# Side-chain substitutions in a nanobody against a nucleotidyltransferase domain

The target was a polymerase beta nucleotidyltransferase domain-containing protein from Pseudomonadota. Its site comprised a helix near the C-terminus, the turn after it and neighboring strand and helix residues.

Target sequence: MKYGLSVQVIDQLRAVFSRYPDIKLVYLFGSRAAGNFRDGSDIDLAVLAPTMTESAFTALWNEVDSLPLVFKVDCIHFEQLENAALKQKILDSGVKFYPA

Starting nanobody (VHH) sequence: EVQLVESGGGLVQPGGSLTLSCAASGFTVSDYPMAWYRQAPGKKRELVAGILDGDVIFYMDSVKGRFTISRDNAKNSVYLQMNSLRAEDTAVYYCAAKPGIISPFQYWGQGTLVTVSS

The two are predicted to dock like this:
Amino acid sequence: MKYGLSVQVIDQLRAVFSRYPDIKLVYLFGSRAAGNFRDGSDIDLAVLAPTMTESAFTALWNEVDSLPLVFKVDCIHFEQLENAALKQKILDSGVKFYPA
Amino acid sequence: EVQLVESGGGLVQPGGSLTLSCAASGFTVSDYPMAWYRQAPGKKRELVAGILDGDVIFYMDSVKGRFTISRDNAKNSVYLQMNSLRAEDTAVYYCAAKPGIISPFQYWGQGTLVTVSS
């Protein structure tokens, strides 16, 4: 297990990301990246995709949301964030999730 | 021993340009995320630009289009080309590295001062 997630969960998420060529990098952040998560903690993912349209990101989000996972997955489009402090926190503490 | 040494800071007029250099020793700059941060007097240190995993380059909105980060692997160095400088760019600029170990940016230089004055 990695970050409290099975290989199967990780592979399902990465398979979705691999279908979107605009995605350059995905960081895991939040409690799972910091190592202070609980069993039911959310999966917080920051998607770095400078050229991805909002409609394409919505399609990605819907595909991730449709996965048969017991965890809530929070995907954010990093370049569309307006909160500079959150962007800095993600880059400071994030762990590379995709590509493998 | 890991070291990062910044240079190239100085006094410049608004609209001017400077190139900052960060020479690394004790590790290879292409192996880890590298970033430039800055800290103005009385303010918190803030991210400026970085070369992230997979060579993904990132700029904060306040510098996008004016600053360019680059890496020279032969010289084991990272650069920040700063153009169209403004008074609000006045700060001490730091080079930082994030090792492959799970941790925040751990290695920091001592900084180089950039002053933009009218």

None of these binders was made or assayed, and all structures and binding effects are computed predictions. Numbering is sequential along each chain and follows no antibody scheme. Each candidate was built from, and compared with, the best design so far, called the parent.

## Pro104→Gly

Pro104, in the binder's CDR3, only grazed target Asp92. Glycine was evaluated for its effect on binding, and the prediction was favorable. Gly104 formed a backbone-to-backbone hydrogen bond with Asp92, plausibly because glycine has the amide hydrogen and flexibility that proline lacks. Binder Ser103 also settled against target Ser93, and the substitution was kept.

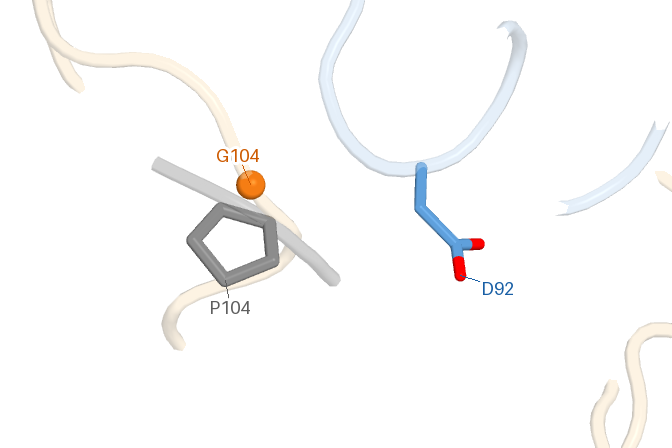
Pro104→Gly beside target Asp92, with the old side chain gray, the new one orange and the target blue. Dashes in these pictures mark polar contacts in a single prediction; only those that persist from model to model count as bonds in the text.

## Val56→Lys

Val56, in CDR2, rested against target Lys24 and Leu25. Set against the parent, the lysine variant was far inferior in predicted binding. It could not be placed reliably on the target. A positive charge beside target Lys24, replacing a compact nonpolar group, may have been responsible.

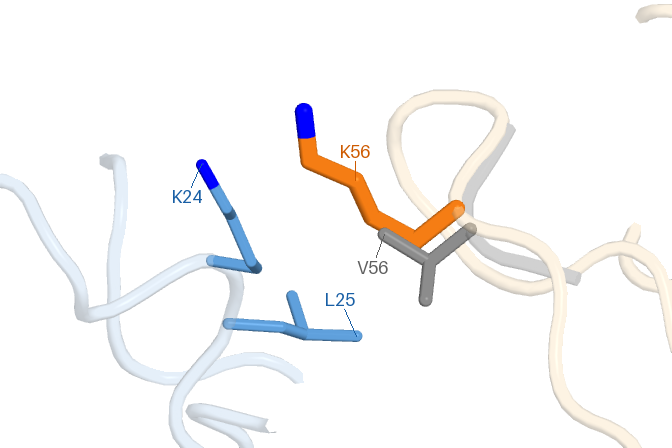
Val56→Lys with target Lys24 and Leu25.

## Lys98→Ile

Lys98, in CDR3, hydrogen-bonded to the backbone of target Leu91 and Gly94. With isoleucine, predicted binding moved downward. Ile98 packed against Leu91, but the binder shifted, losing hydrogen bonds from its Tyr37 to target Asp92 and from its Leu47 backbone to target Gln88. The lysine's amino group probably helped hold the binder in register.

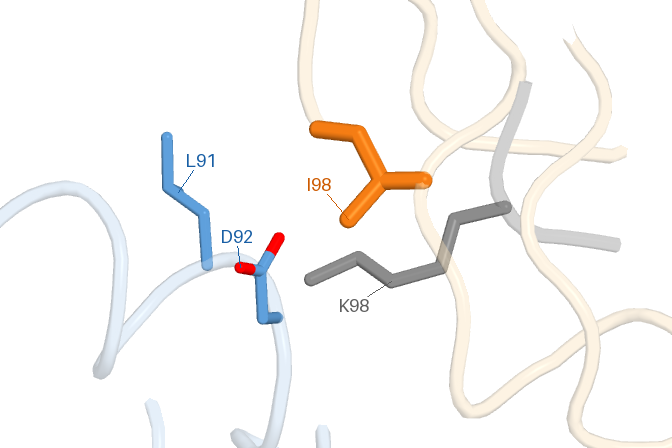
Lys98→Ile with target Leu91 and Asp92, the old binder laid onto the new pose.

## Asp53→Tyr

Asp53, in CDR2, lay against target Leu25 and Lys96 and hydrogen-bonded to target Tyr27. Tyrosine was assessed here, and the computed verdict on binding was strongly unfavorable. No dependable arrangement of the complex emerged, suggesting that a large ring could not stand in for the small carboxylate.

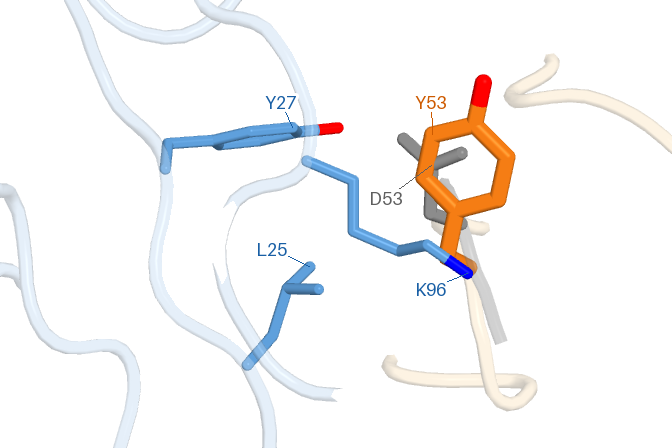
Asp53→Tyr with target Leu25, Tyr27 and Lys96.

## Ser103→His

Ser103, in CDR3, packed against target Ser93. The histidine variant was indistinguishable from the parent in modelled binding. His103 brushed target Ala33, Asp92 and Ser93, perhaps trading a close contact for looser ones. Serine stayed.

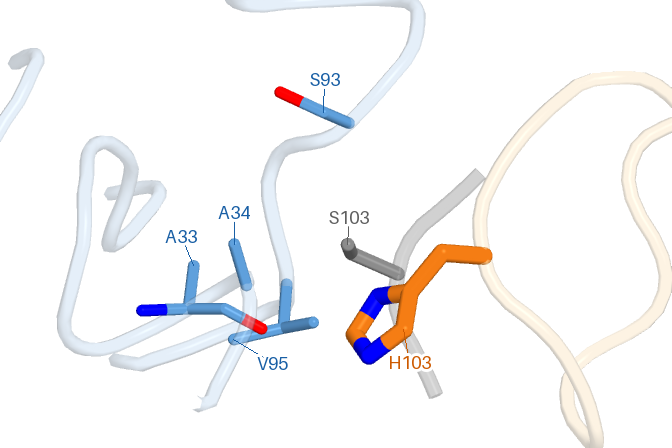
Ser103→His with target Ala33, Ala34, Ser93 and Val95.

## Phe105→Tyr

Phe105, in CDR3, leaned on target Asp92. With tyrosine, the direction of predicted binding was upward, and this candidate became the parent. Tyr105 kept the same contact, while binder Met60 lost its packing against target Ala84. A more polar ring may suit the acidic neighbor, but the contacts did not explain the gain.

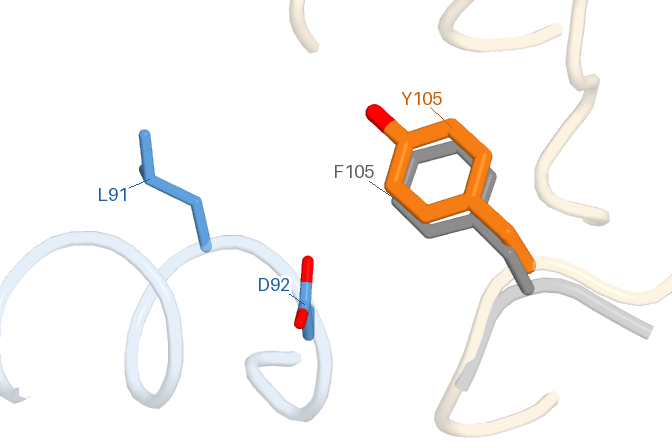
Phe105→Tyr with target Leu91 and Asp92.

## Leu52→Phe

Leu52, in CDR2, lightly touched target Leu25, Tyr27, Leu48 and Leu91. Phenylalanine was evaluated, and the predicted effect on binding was highly unfavorable. Phe52 packed against Leu91, but binder Val56 lost its packing against target Lys24. The rigid ring may have been too bulky to let the loop seat properly.

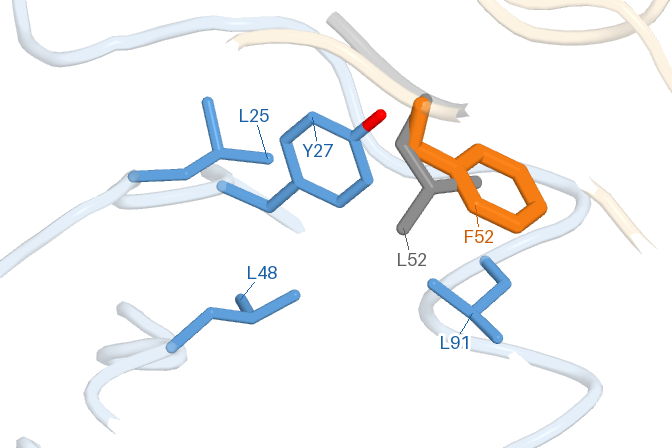
Leu52→Phe with target Leu25, Tyr27, Leu48 and Leu91.

## Phe58→Val

Phe58, in CDR2, lay against target Phe78 and Leu91. Compared with the parent, the valine variant showed superior computed binding and was carried forward. Val58 retained the Leu91 contact. Binder Leu52 now packed against target Leu25 and Tyr27, and binder Met60 regained target Ala84, although binder Asp53 lost its packing against Tyr27. The smaller side chain probably let its neighbors approach the target more closely.

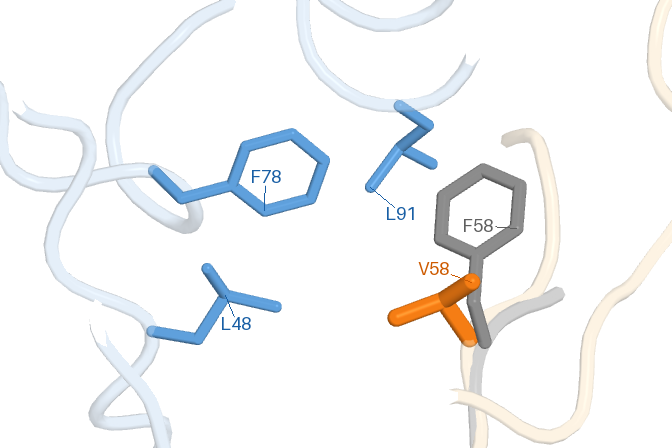
Phe58→Val with target Leu48, Phe78 and Leu91.

## Ile102→Thr

Ile102, in CDR3, made only glancing contact with target Val95. Threonine moved predicted binding in neither direction and was not adopted. Its contact with Val95 was equally faint, so nonpolar bulk apparently mattered little here.

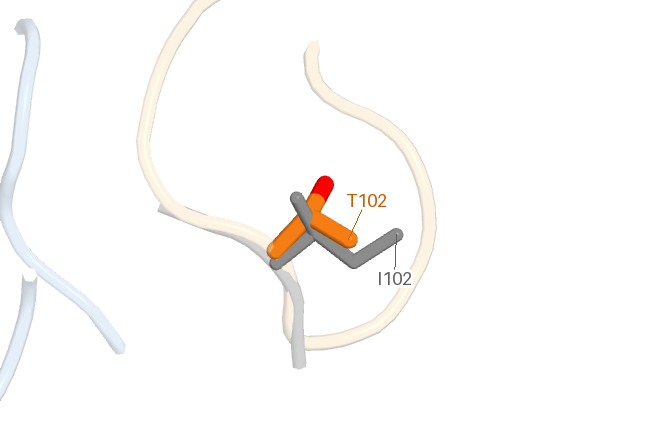
Ile102→Thr, with no target residue near enough to draw.

## Ser30→Asp

Ser30, in CDR1, had no persistent contact with the target. Aspartate was assessed for its effect on binding, and the prediction was neutral. Asp30 likewise found no steady partner, as might be expected outside the interface. The parent was unchanged.

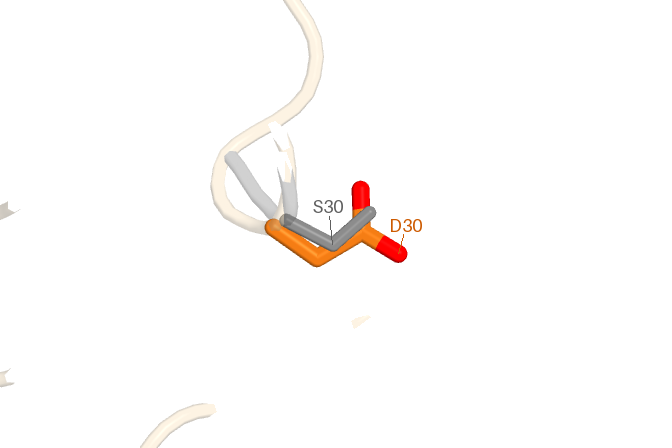
Ser30→Asp, with no target residue close enough to show.

## Lys98→Leu

Binder Lys98 still donated hydrogen bonds to the backbone of target Leu91 and Gly94. Set beside the parent, the leucine variant was far inferior in expected binding. Leu98 scarcely reached Leu91, and binder Ser103 lost a hydrogen bond to the backbone of target Ser93. As with isoleucine, the likely cause was a hydrocarbon side chain that offered nothing to the target's carbonyl oxygens.

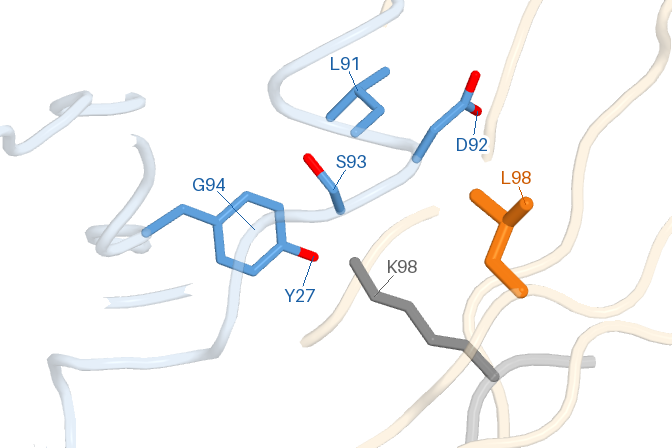
Lys98→Leu with target Tyr27 and Leu91 through Gly94.

## Asp53→Phe

Binder Asp53 touched target Leu25 and Lys96 while hydrogen-bonding to target Tyr27. With phenylalanine, predicted binding went sharply downward. Phe53 kept only the Lys96 contact, and binder Lys98 lost its bond to the backbone of target Leu91. Together with the tyrosine result, this suggested a need for a small polar acceptor.

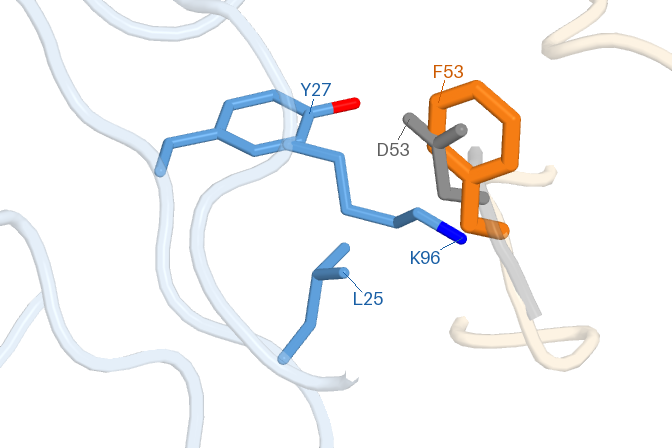
Asp53→Phe with target Leu25, Tyr27 and Lys96.

## Lys98→Arg

Arginine was evaluated in place of binder Lys98, the partner of the target backbone at Leu91 and Gly94. The computed effect on binding was unfavorable. Arg98 preserved those hydrogen bonds and also bonded to target Tyr27, so the contacts did not account for the decline. The broader guanidinium group may have fitted less comfortably.

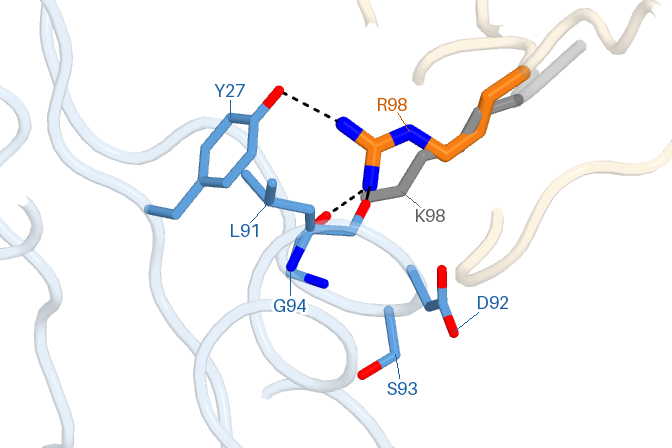
Lys98→Arg with target Tyr27 and Leu91 through Gly94.

## Ile101→Gly

Ile101, in CDR3, merely skimmed target Val95. Against the parent, the glycine variant was superior in predicted binding, and it was retained. Gly101 remained marginal to Val95, but binder Leu52 gained packing against target Leu91. The benefit was probably indirect, perhaps arising from greater freedom in the loop.

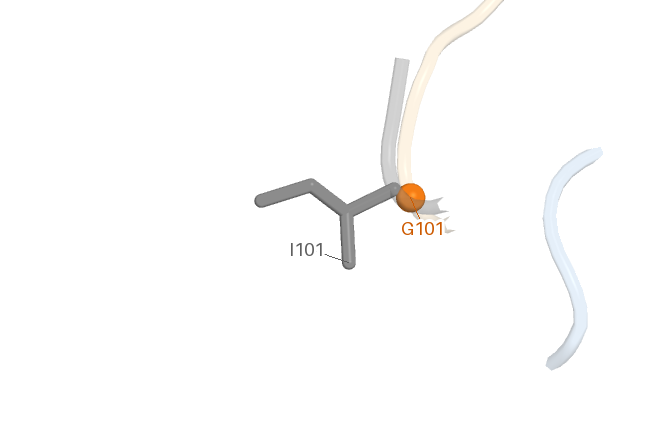
Ile101→Gly, with no target residue within drawing range.

## Ser103→Met

Binder Ser103 packed against target Ser93 and hydrogen-bonded to its backbone. Methionine sent modelled binding downward. Met103 touched target Ala34 and Ser93 but lacked the hydrogen bond. Since histidine had been tolerated in an earlier parent, the cost may have come from losing polarity more than from adding size.

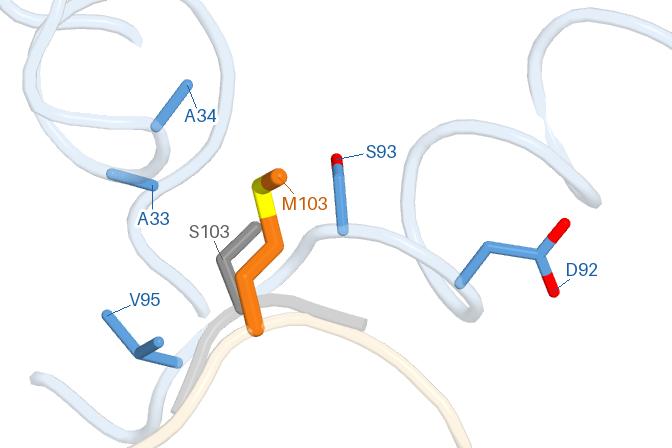
Ser103→Met with target Ala33, Ala34, Asp92, Ser93 and Val95.

## Leu52→Trp

Binder Leu52 now nestled among target Leu25, Tyr27 and Leu91. Tryptophan was assessed, and the binding prediction was strongly unfavorable. The candidate had no reliable placement on the target. As with phenylalanine, the ring probably exceeded the available space.

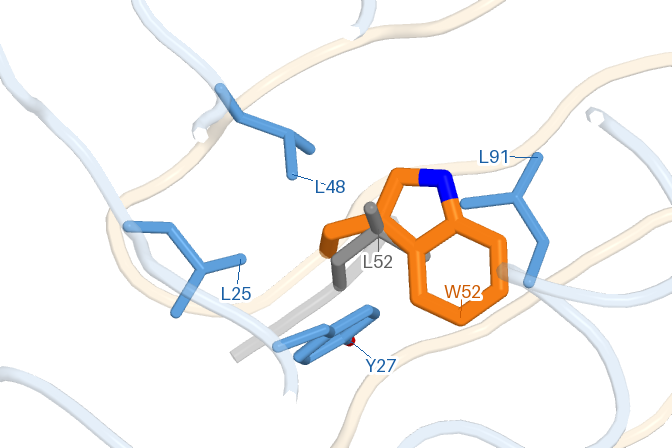
Leu52→Trp with target Leu25, Tyr27, Leu48 and Leu91.

## Tyr105→Ser

Binder Tyr105 rested on target Asp92. Compared with the parent, the serine variant was far inferior in computed binding. Ser105 made no lasting contact, binder Ser103 lost its hold on target Ser93, and binder Met60 left target Ala84. An aromatic ring here apparently supported contacts beyond its own.

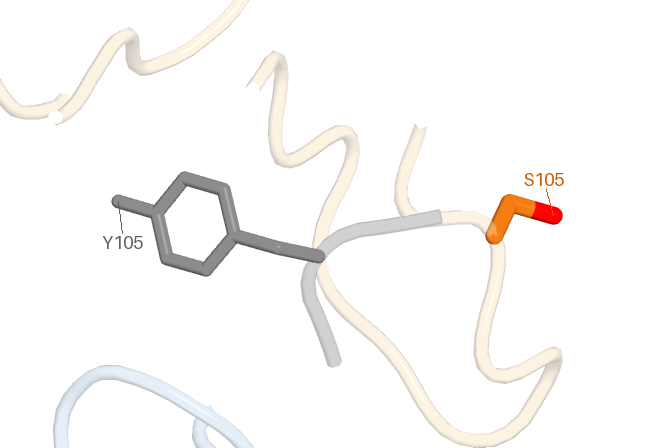
Tyr105→Ser, with the old binder laid onto the new pose and no target residue near enough to draw.

## The overall best design

The best design carried Phe58→Val + Ile101→Gly + Pro104→Gly + Phe105→Tyr. Its predicted binding was far better than that of the starting nanobody, and its interface was modelled with confidence.

Final sequence: EVQLVESGGGLVQPGGSLTLSCAASGFTVSDYPMAWYRQAPGKKRELVAGILDGDVIVYMDSVKGRFTISRDNAKNSVYLQMNSLRAEDTAVYYCAAKPGGISGYQYWGQGTLVTVSS

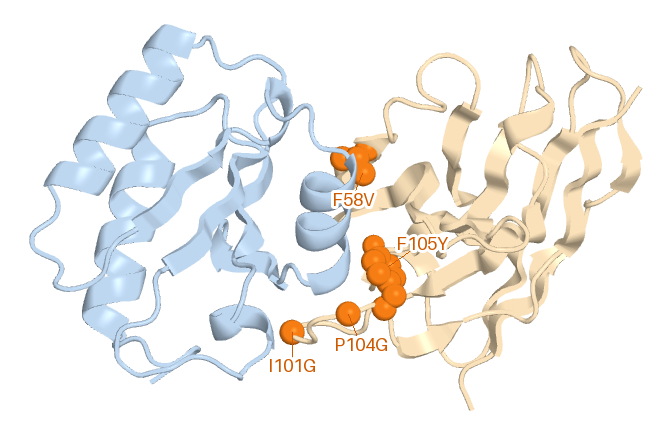
The whole final complex, with the target pale blue, the binder pale orange and the side chains that differ from the start as orange spheres.

## What this target wants from a binder

Along target Leu91 to Gly94, the predictions favored hydrogen bonds to the backbone, supplied by binder Lys98, Ser103 and Gly104. They also favored an aromatic ring at binder position 105, preferably tyrosine, against target Asp92, and glycine at binder position 101.

Around target Leu25, Tyr27 and Leu91, they favored modest aliphatic side chains, namely binder Leu52, Val56 and Val58, with binder Asp53 bonding to Tyr27. Framework residues, never varied, completed the modelled interface: Tyr37 bonded to target Asp92, the Arg45 and Leu47 backbones bonded to target Gln88, Met60 packed against target Ala84 and Lys87, and Asp61 formed a salt bridge with that lysine.

On the binder, the predictions argued against aromatic rings at 52 and 53, lysine at 56, phenylalanine at 58, methionine at 103, serine at 105 and every replacement tried for Lys98, even arginine.